Client: Which surface does my nanobody cover on the putative HTH-type transcriptional regulator YbaQ? The target sequence may be just one domain of it.

Target: MLMHNPPHPGEVLRELCLEPLGLTVTAAAEALGVSRKTLSAVLNGKAGISPEMAIRLSIAFDTSAESWMNQQSQYELWHAEQHRNELNVKKLVAA

Starting nanobody: QVQLVESGGGLVQAGGSLRLSCAASGSIGTQILTGWYRQAPGKQRELVATIYDFIFTAYADSVKGRFTISRDNAKNTVYLQMNSLKPEDTAVYYCRHLGEEGEQFSLYWGQGTQVTVSS

The two are predicted to dock like this:
Amino acid sequence: MLMHNPPHPGEVLRELCLEPLGLTVTAAAEALGVSRKTLSAVLNGKAGISPEMAIRLSIAFDTSAESWMNQQSQYELWHAEQHRNELNVKKLVAA
Amino acid sequence: QVQLVESGGGLVQAGGSLRLSCAASGSIGTQILTGWYRQAPGKQRELVATIYDFIFTAYADSVKGRFTISRDNAKNTVYLQMNSLKPEDTAVYYCRHLGEEGEQFSLYWGQGTQVTVSS
């Protein structure tokens, strides 16, 4: 795990992109070519970053699409790891 | 491993001034957003000021006109000049960095510096 308890990518989007530029959710959604509802779901942690959304964000804010996908993966992996013992998985590969 | 180190905190009387510094100990990436946050005992951490890409600044309403955030690129250091300090400014002040290096976001917090404003 590269990061302990990473923030949801929506929090990164709000903090790195919207707030510094003074963008409203409405203005950002328009620039990204998505509905306000779609963007709000991401910002509030109700939806993740799709590959298409990662590309839209990379174009709009001059970030890499990979950073968005990596942030999403780190967030989801960290939260899934908290339930590791509930997965009931047998080890099949010898050390 | 980048480490953010805050300094410049201390005890000051109301009406006084302090200058906080946040120095990075390594590469901090591009599209650099640096912010100062504060947390008083028993309260939530709150945003005080941000500086994005060396130009764009924003401030909490409670500090507007009294605090100034700035960046010295040569020293890789961000400053928070705090003037006309009030007892309600008493808190631990944290530096936060958010940027991008390679194909990953870089997210760091400093360990904090205490500011105490006596009445």

Consultant: It covers two helical stretches of the target and their adjoining loops. One carries Val12, Glu15, Leu16 and Pro20. The other carries Glu66, Ser67, Trp68, Asn70 and Gln71, just after a loop holding Thr63 and Ser64. Numbering is sequential along each chain, without an antibody scheme, and every substitution is in the nanobody. All structures and changes in binding here are predictions, not measurements.

Client: The first round makes Glu100→Thr and Leu107→Glu, both in CDR3. Is the pair predicted to help, hurt or be neutral?

Consultant: It hurts badly. Glu100 hydrogen-bonds to the target's Ser64 and Ser67, while Leu107 rests against its Met3 and Pro7. Threonine may be too short for those bonds, and glutamate puts charge on a greasy patch. The variant has no reliable pose, and either substitution could be responsible.

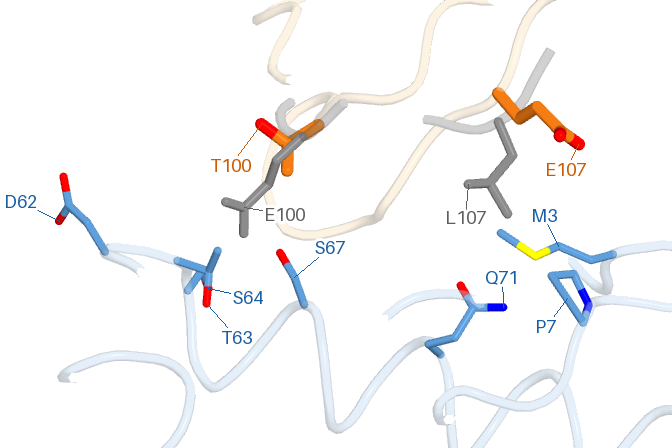
Glu100→Thr and Leu107→Glu near the target's Met3, Pro7, Ser64 and Ser67, with old side chains gray, new ones orange and target residues blue. These views use one predicted model apiece and draw its polar contacts as dashes; a bond that most other predictions lack is treated as absent in the text.

Client: Up, down or flat: predicted binding after Arg96→His, Glu103→His and Phe105→Val in CDR3?

Consultant: Far down. Arg96 forms a salt bridge with the target's Glu15, Glu103 lies beside its Glu66, and Phe105 nestles among its Val12, Leu16, Ser67, Trp68 and Gln71. Losing the bridge or the ring could be costly, but without a dependable model I cannot divide the blame.

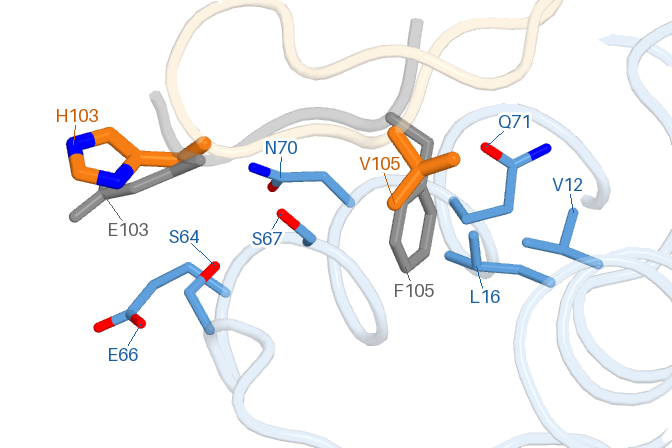
Phe105→Val and Glu103→His laid onto the earlier pose, near the target's Val12, Leu16, Glu66 and Ser67.

Client: Is the target expected to be bound less tightly after Leu98→Trp in CDR3?

Consultant: Yes, much less tightly. Leu98 sits against the target's Glu15 and Leu16. No convincing pose emerges with tryptophan, which suggests that its broad, rigid ring does not fit there.

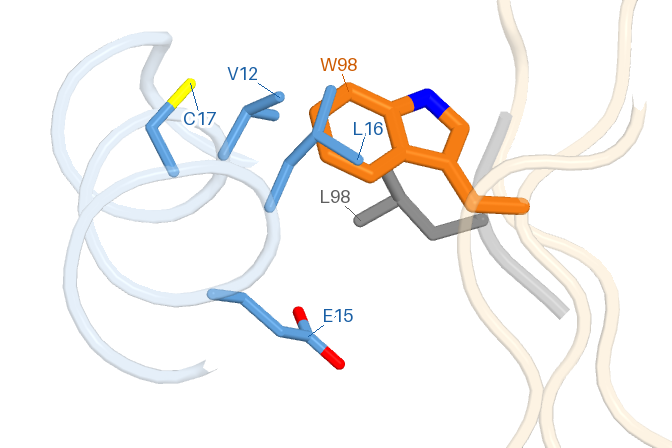
Leu98→Trp laid onto the earlier pose, beside the target's Glu15 and Leu16.

Client: Compare the current lead with a variant carrying Tyr52→Ile in CDR2, Leu98→Val and Phe105→Tyr. Which is predicted to bind more tightly?

Consultant: The current lead. Tyr52 leans on the target's Pro20, and isoleucine has less reach. Valine likewise shortens position 98, while tyrosine adds a hydroxyl at the closely surrounded position 105. Any of these might matter; the variant's placement is too uncertain to say.

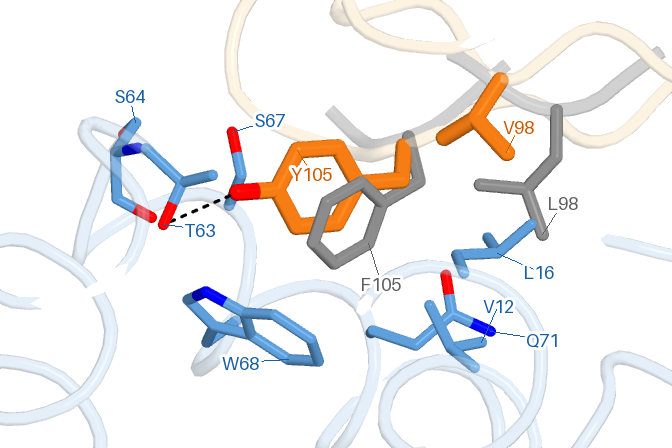
Phe105→Tyr and Leu98→Val near the target's Val12, Leu16, Ser67 and Trp68.

Client: For Tyr52→Val with Glu100→Thr, which way does predicted binding move?

Consultant: Downward. Both side chains shrink, possibly giving up the contact with the target's Pro20 and the bonds to its Ser64 and Ser67. There is no trustworthy pose to confirm either loss.

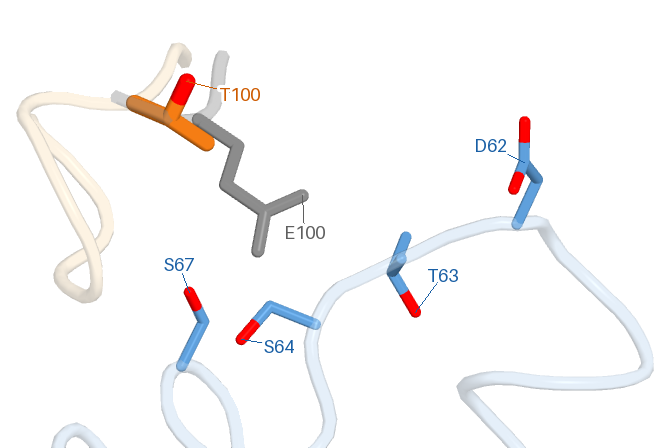
Glu100→Thr near the target's Thr63, Ser64 and Ser67.

Client: Rate Glu100→Tyr alone: does it help, hurt or stay neutral in the prediction?

Consultant: It hurts greatly, and the complex no longer models convincingly. Glutamate bonds to both target serines, including the backbone of Ser64. I infer that a bulky ring with one hydroxyl cannot replace a carboxylate accepting several hydrogen bonds.

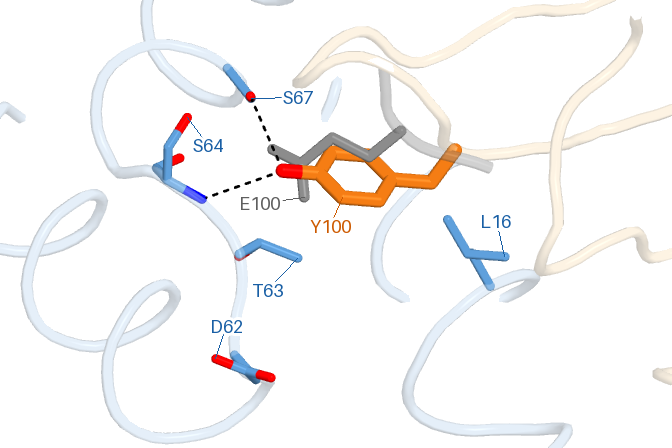
Glu100→Tyr near the target's Thr63, Ser64 and Ser67.

Client: Is computed binding up, down or flat after Asp53→Ser in CDR2?

Consultant: Up, and this becomes the current lead. Neither residue keeps steady contact with the target, so contacts do not explain the gain. Removing negative charge might suit a surface with several acidic residues, or serine might settle the loop.

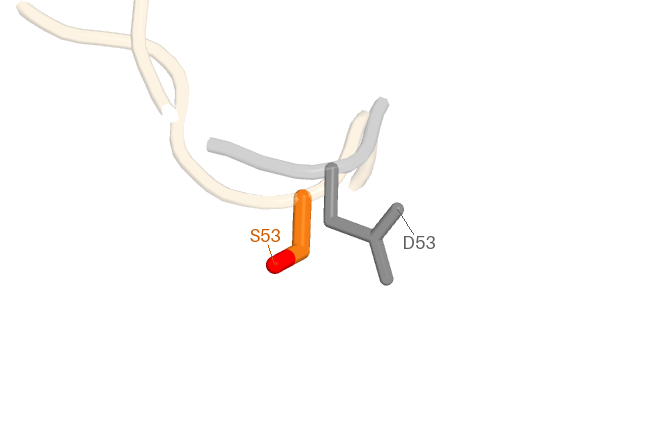
Asp53→Ser with the old binder laid onto the new pose and no target residue close enough to draw.

Client: Will Leu107→Ala leave the target less tightly bound in the prediction?

Consultant: Yes, less tightly. In the current lead Leu107 touches the target's Pro7, whereas alanine makes no lasting contact. The nanobody's Leu47 and Thr50 also leave the target's Pro20, and other contacts shuffle around its Leu16. Position 107 seems to need a longer nonpolar side chain.

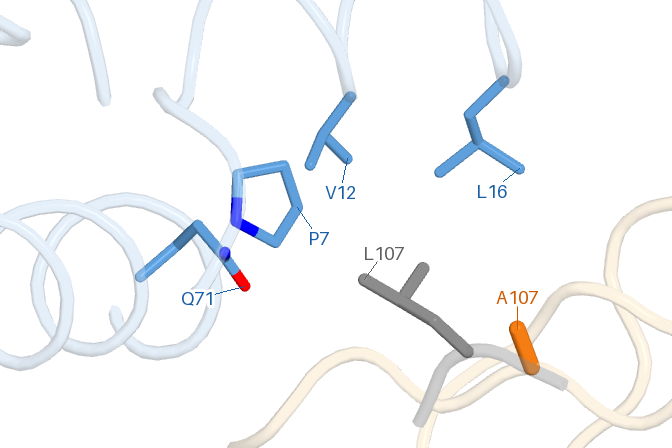
Leu107→Ala near the target's Pro7, Val12 and Leu16.

Client: Which should bind more tightly by prediction, the Phe105→Leu variant or the current lead?

Consultant: The current lead. Leucine keeps contact with the target's Ser67, Trp68 and Gln71, but loses the ring's reach to Val12 and Thr63. In this design, that smaller footprint probably accounts for the drop.

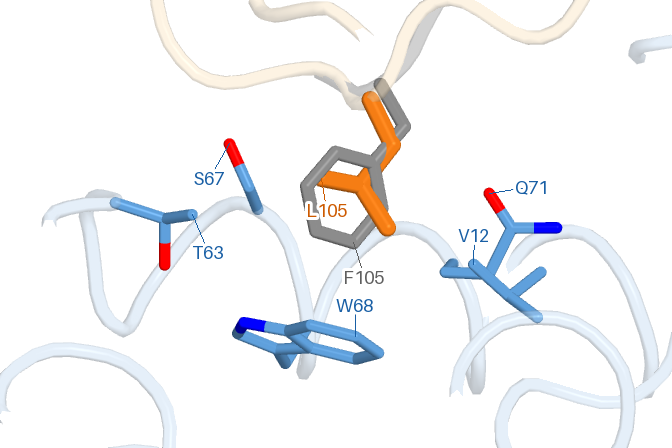
Phe105→Leu among the target's Val12, Thr63, Ser67, Trp68 and Gln71.

Client: What is the predicted direction for Leu33→Ile in CDR1, together with Glu103→His and Leu107→Met?

Consultant: Upward, and all three enter the current lead. Position 33 trades the target's Pro20 for its Cys17 and Leu21. His103 removes a like-charge pairing with the target's Glu66 and adds hydrogen bonds to Ser64 and, through its own backbone, Ser67. Flexible Met107 keeps the target's Pro7 and also reaches Val12 and Leu16. The nanobody's Thr50 gains a bond to the Pro20 backbone too. Each substitution is plausible, but none can be credited separately.

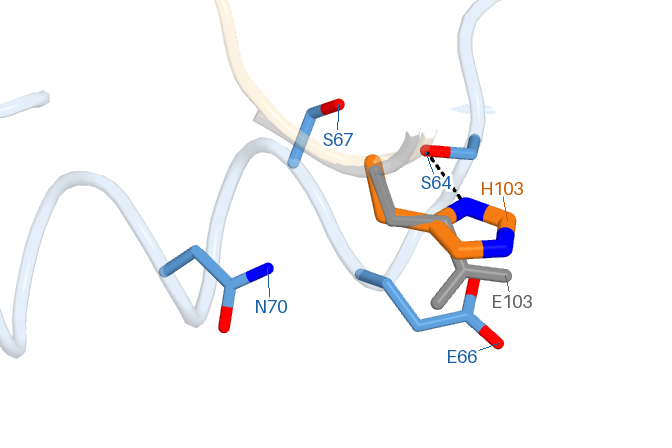
Glu103→His beside the target's Ser64, Glu66, Ser67 and Asn70.

Client: Is Leu98→Ile expected to help, hurt or be neutral?

Consultant: It hurts. Isoleucine still touches the target's Leu16 and adds Glu15, but the nanobody's Ile33 loses Cys17 and Leu21, and its Ile32 shifts from the target's Thr63 to Leu16. Branching nearer the backbone may disturb how CDR1 sits. With the tryptophan result, this suggests that shape matters here beyond greasiness.

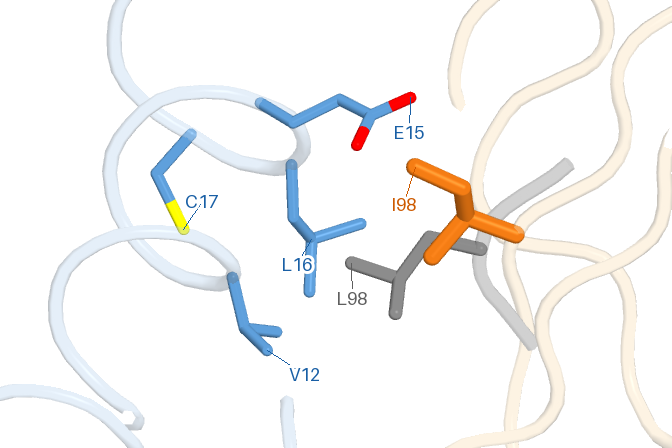
Leu98→Ile beside the target's Glu15, Leu16 and Cys17.

Client: Up, down or flat for modelled binding after His103→Gly, Phe105→Leu and Met107→Ala?

Consultant: Sharply down, with no credible pose. All three trim CDR3 side chains: His103 bonds to the target's Ser64, Phe105 reaches its Val12 and Thr63, and Met107 spans its Pro7, Val12 and Leu16. The combined loss may be too much, and glycine could also loosen the loop.

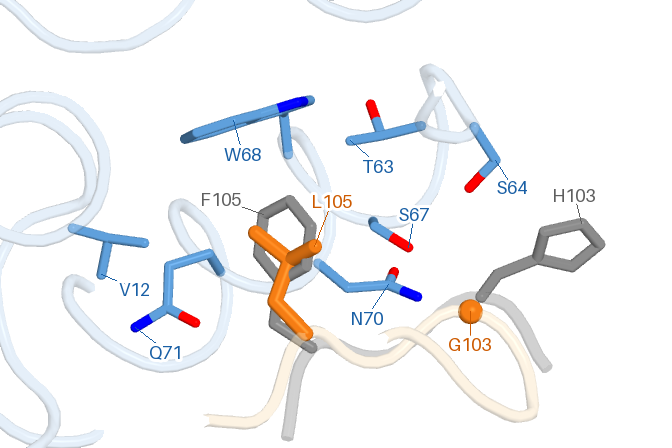
Phe105→Leu and His103→Gly near the target's Ser64, Ser67, Trp68 and Asn70.

Client: Does the prediction show looser binding after His103→Phe with Met107→Ala?

Consultant: Yes, far looser. Phe103 retains the backbone bonds to the target's Ser67 and Asn70, but its ring cannot hydrogen-bond to Ser64. Ala107 only grazes the target's Leu16, and Phe105 loses Gln71. The earlier alanine result makes position 107 a suspect, though both substitutions may contribute.

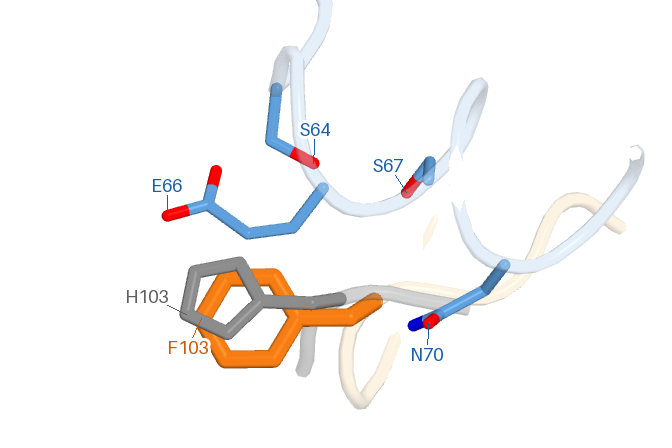
His103→Phe beside the target's Ser64, Glu66, Ser67 and Asn70.

Client: Compare Phe105→Leu alone with the current lead as it now stands. Which has the tighter predicted binding?

Consultant: Neither; they look equivalent, so the current lead stays. Leucine again gives up the target's Val12 and Thr63. The nanobody's Tyr52 also loses a bond to the target's Phe61 backbone, and Met107 leaves Pro7. Perhaps Met107 covering Val12 makes the ring less necessary than before.

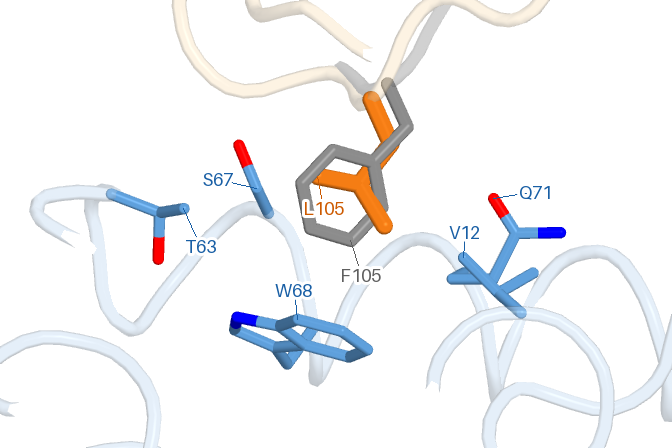
Phe105→Leu near the target's Val12, Ser67, Trp68 and Gln71.

Client: For Ala58→Asn in CDR2 plus Phe105→Leu, which direction does computed binding take?

Consultant: Upward, and both join the current lead. Ala58 has no stable contact, whereas asparagine hydrogen-bonds to the backbone of the target's Pro20 and lies against Leu21. Leu105 behaves as in the previous round, where it was neutral alone, so the gain points to Asn58. Its amide can donate a bond to an exposed carbonyl, which a methyl group cannot.

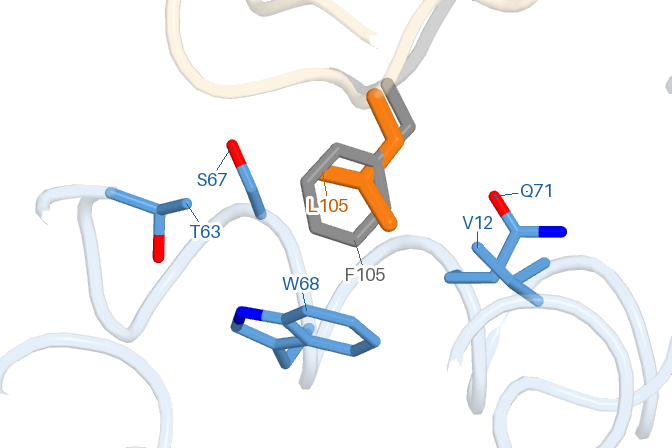
Phe105→Leu against the target's Ser67, Trp68 and Gln71.

Client: How does Phe56→Tyr in CDR2 rate in the prediction: helpful, harmful or neutral?

Consultant: Neutral, so Phe56 stays. Either ring rests on the target's Leu21, and the added hydroxyl finds no evident partner.

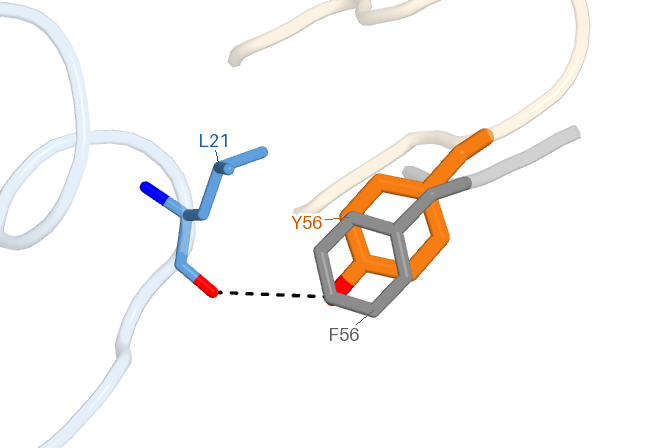
Phe56→Tyr beside the target's Leu21.

Client: Is expected binding up, down or flat after Glu100→Leu?

Consultant: Far down, and the variant cannot be placed with confidence. Leucine has roughly glutamate's bulk but cannot hydrogen-bond through its side chain to the target's Ser64 or Ser67. As with tyrosine, the missing carboxylate is the likely cause.

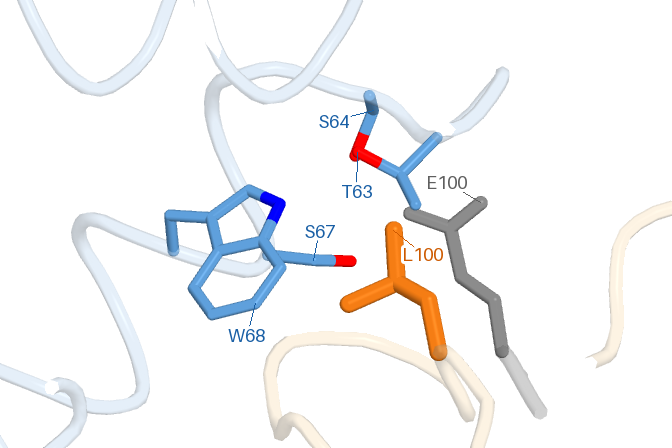
Glu100→Leu laid onto the earlier pose, near the target's Thr63, Ser64 and Ser67.

Client: Which design comes out best overall?

Consultant: The one carrying Leu33→Ile, Asp53→Ser, Ala58→Asn, Glu103→His, Phe105→Leu and Leu107→Met. Its predicted binding is far better than the starting design's, though its modelled interface is only moderately certain.

Final nanobody: QVQLVESGGGLVQAGGSLRLSCAASGSIGTQIITGWYRQAPGKQRELVATIYSFIFTNYADSVKGRFTISRDNAKNTVYLQMNSLKPEDTAVYYCRHLGEEGHQLSMYWGQGTQVTVSS

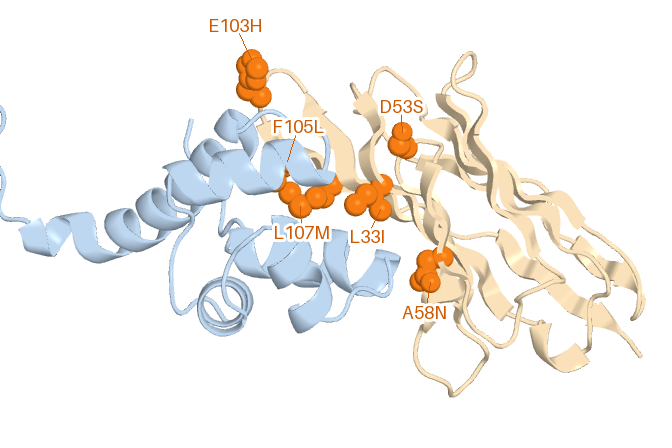
The whole final complex, with the target pale blue, the binder pale orange and side chains that differ from the start as orange spheres.

Client: What does this target want from a binder?

Consultant: The predictions favor polar partners around the target's Ser64, Glu66 and Ser67: glutamate at nanobody position 100, and histidine at 103, although histidine is never tested alone. Around the target's Val12 and Leu16, they favor leucine at 98 and a long nonpolar side chain such as methionine at 107. Position 105, against the target's Trp68 and Gln71, takes phenylalanine or, in the later designs, leucine.

At the target's Pro20 and Leu21, they favor a hydrogen-bond donor such as Asn58, with packing from the nanobody's Ile33, Tyr52 and either ring at 56. Just outside the interface, serine is preferred to aspartate at 53.

They argue against replacing Glu100, putting a bulky or beta-branched residue at 98, or cutting 107 down to alanine. Shrinking Tyr52, replacing Arg96 and charging 107 also look risky, but that evidence comes only from combined substitutions.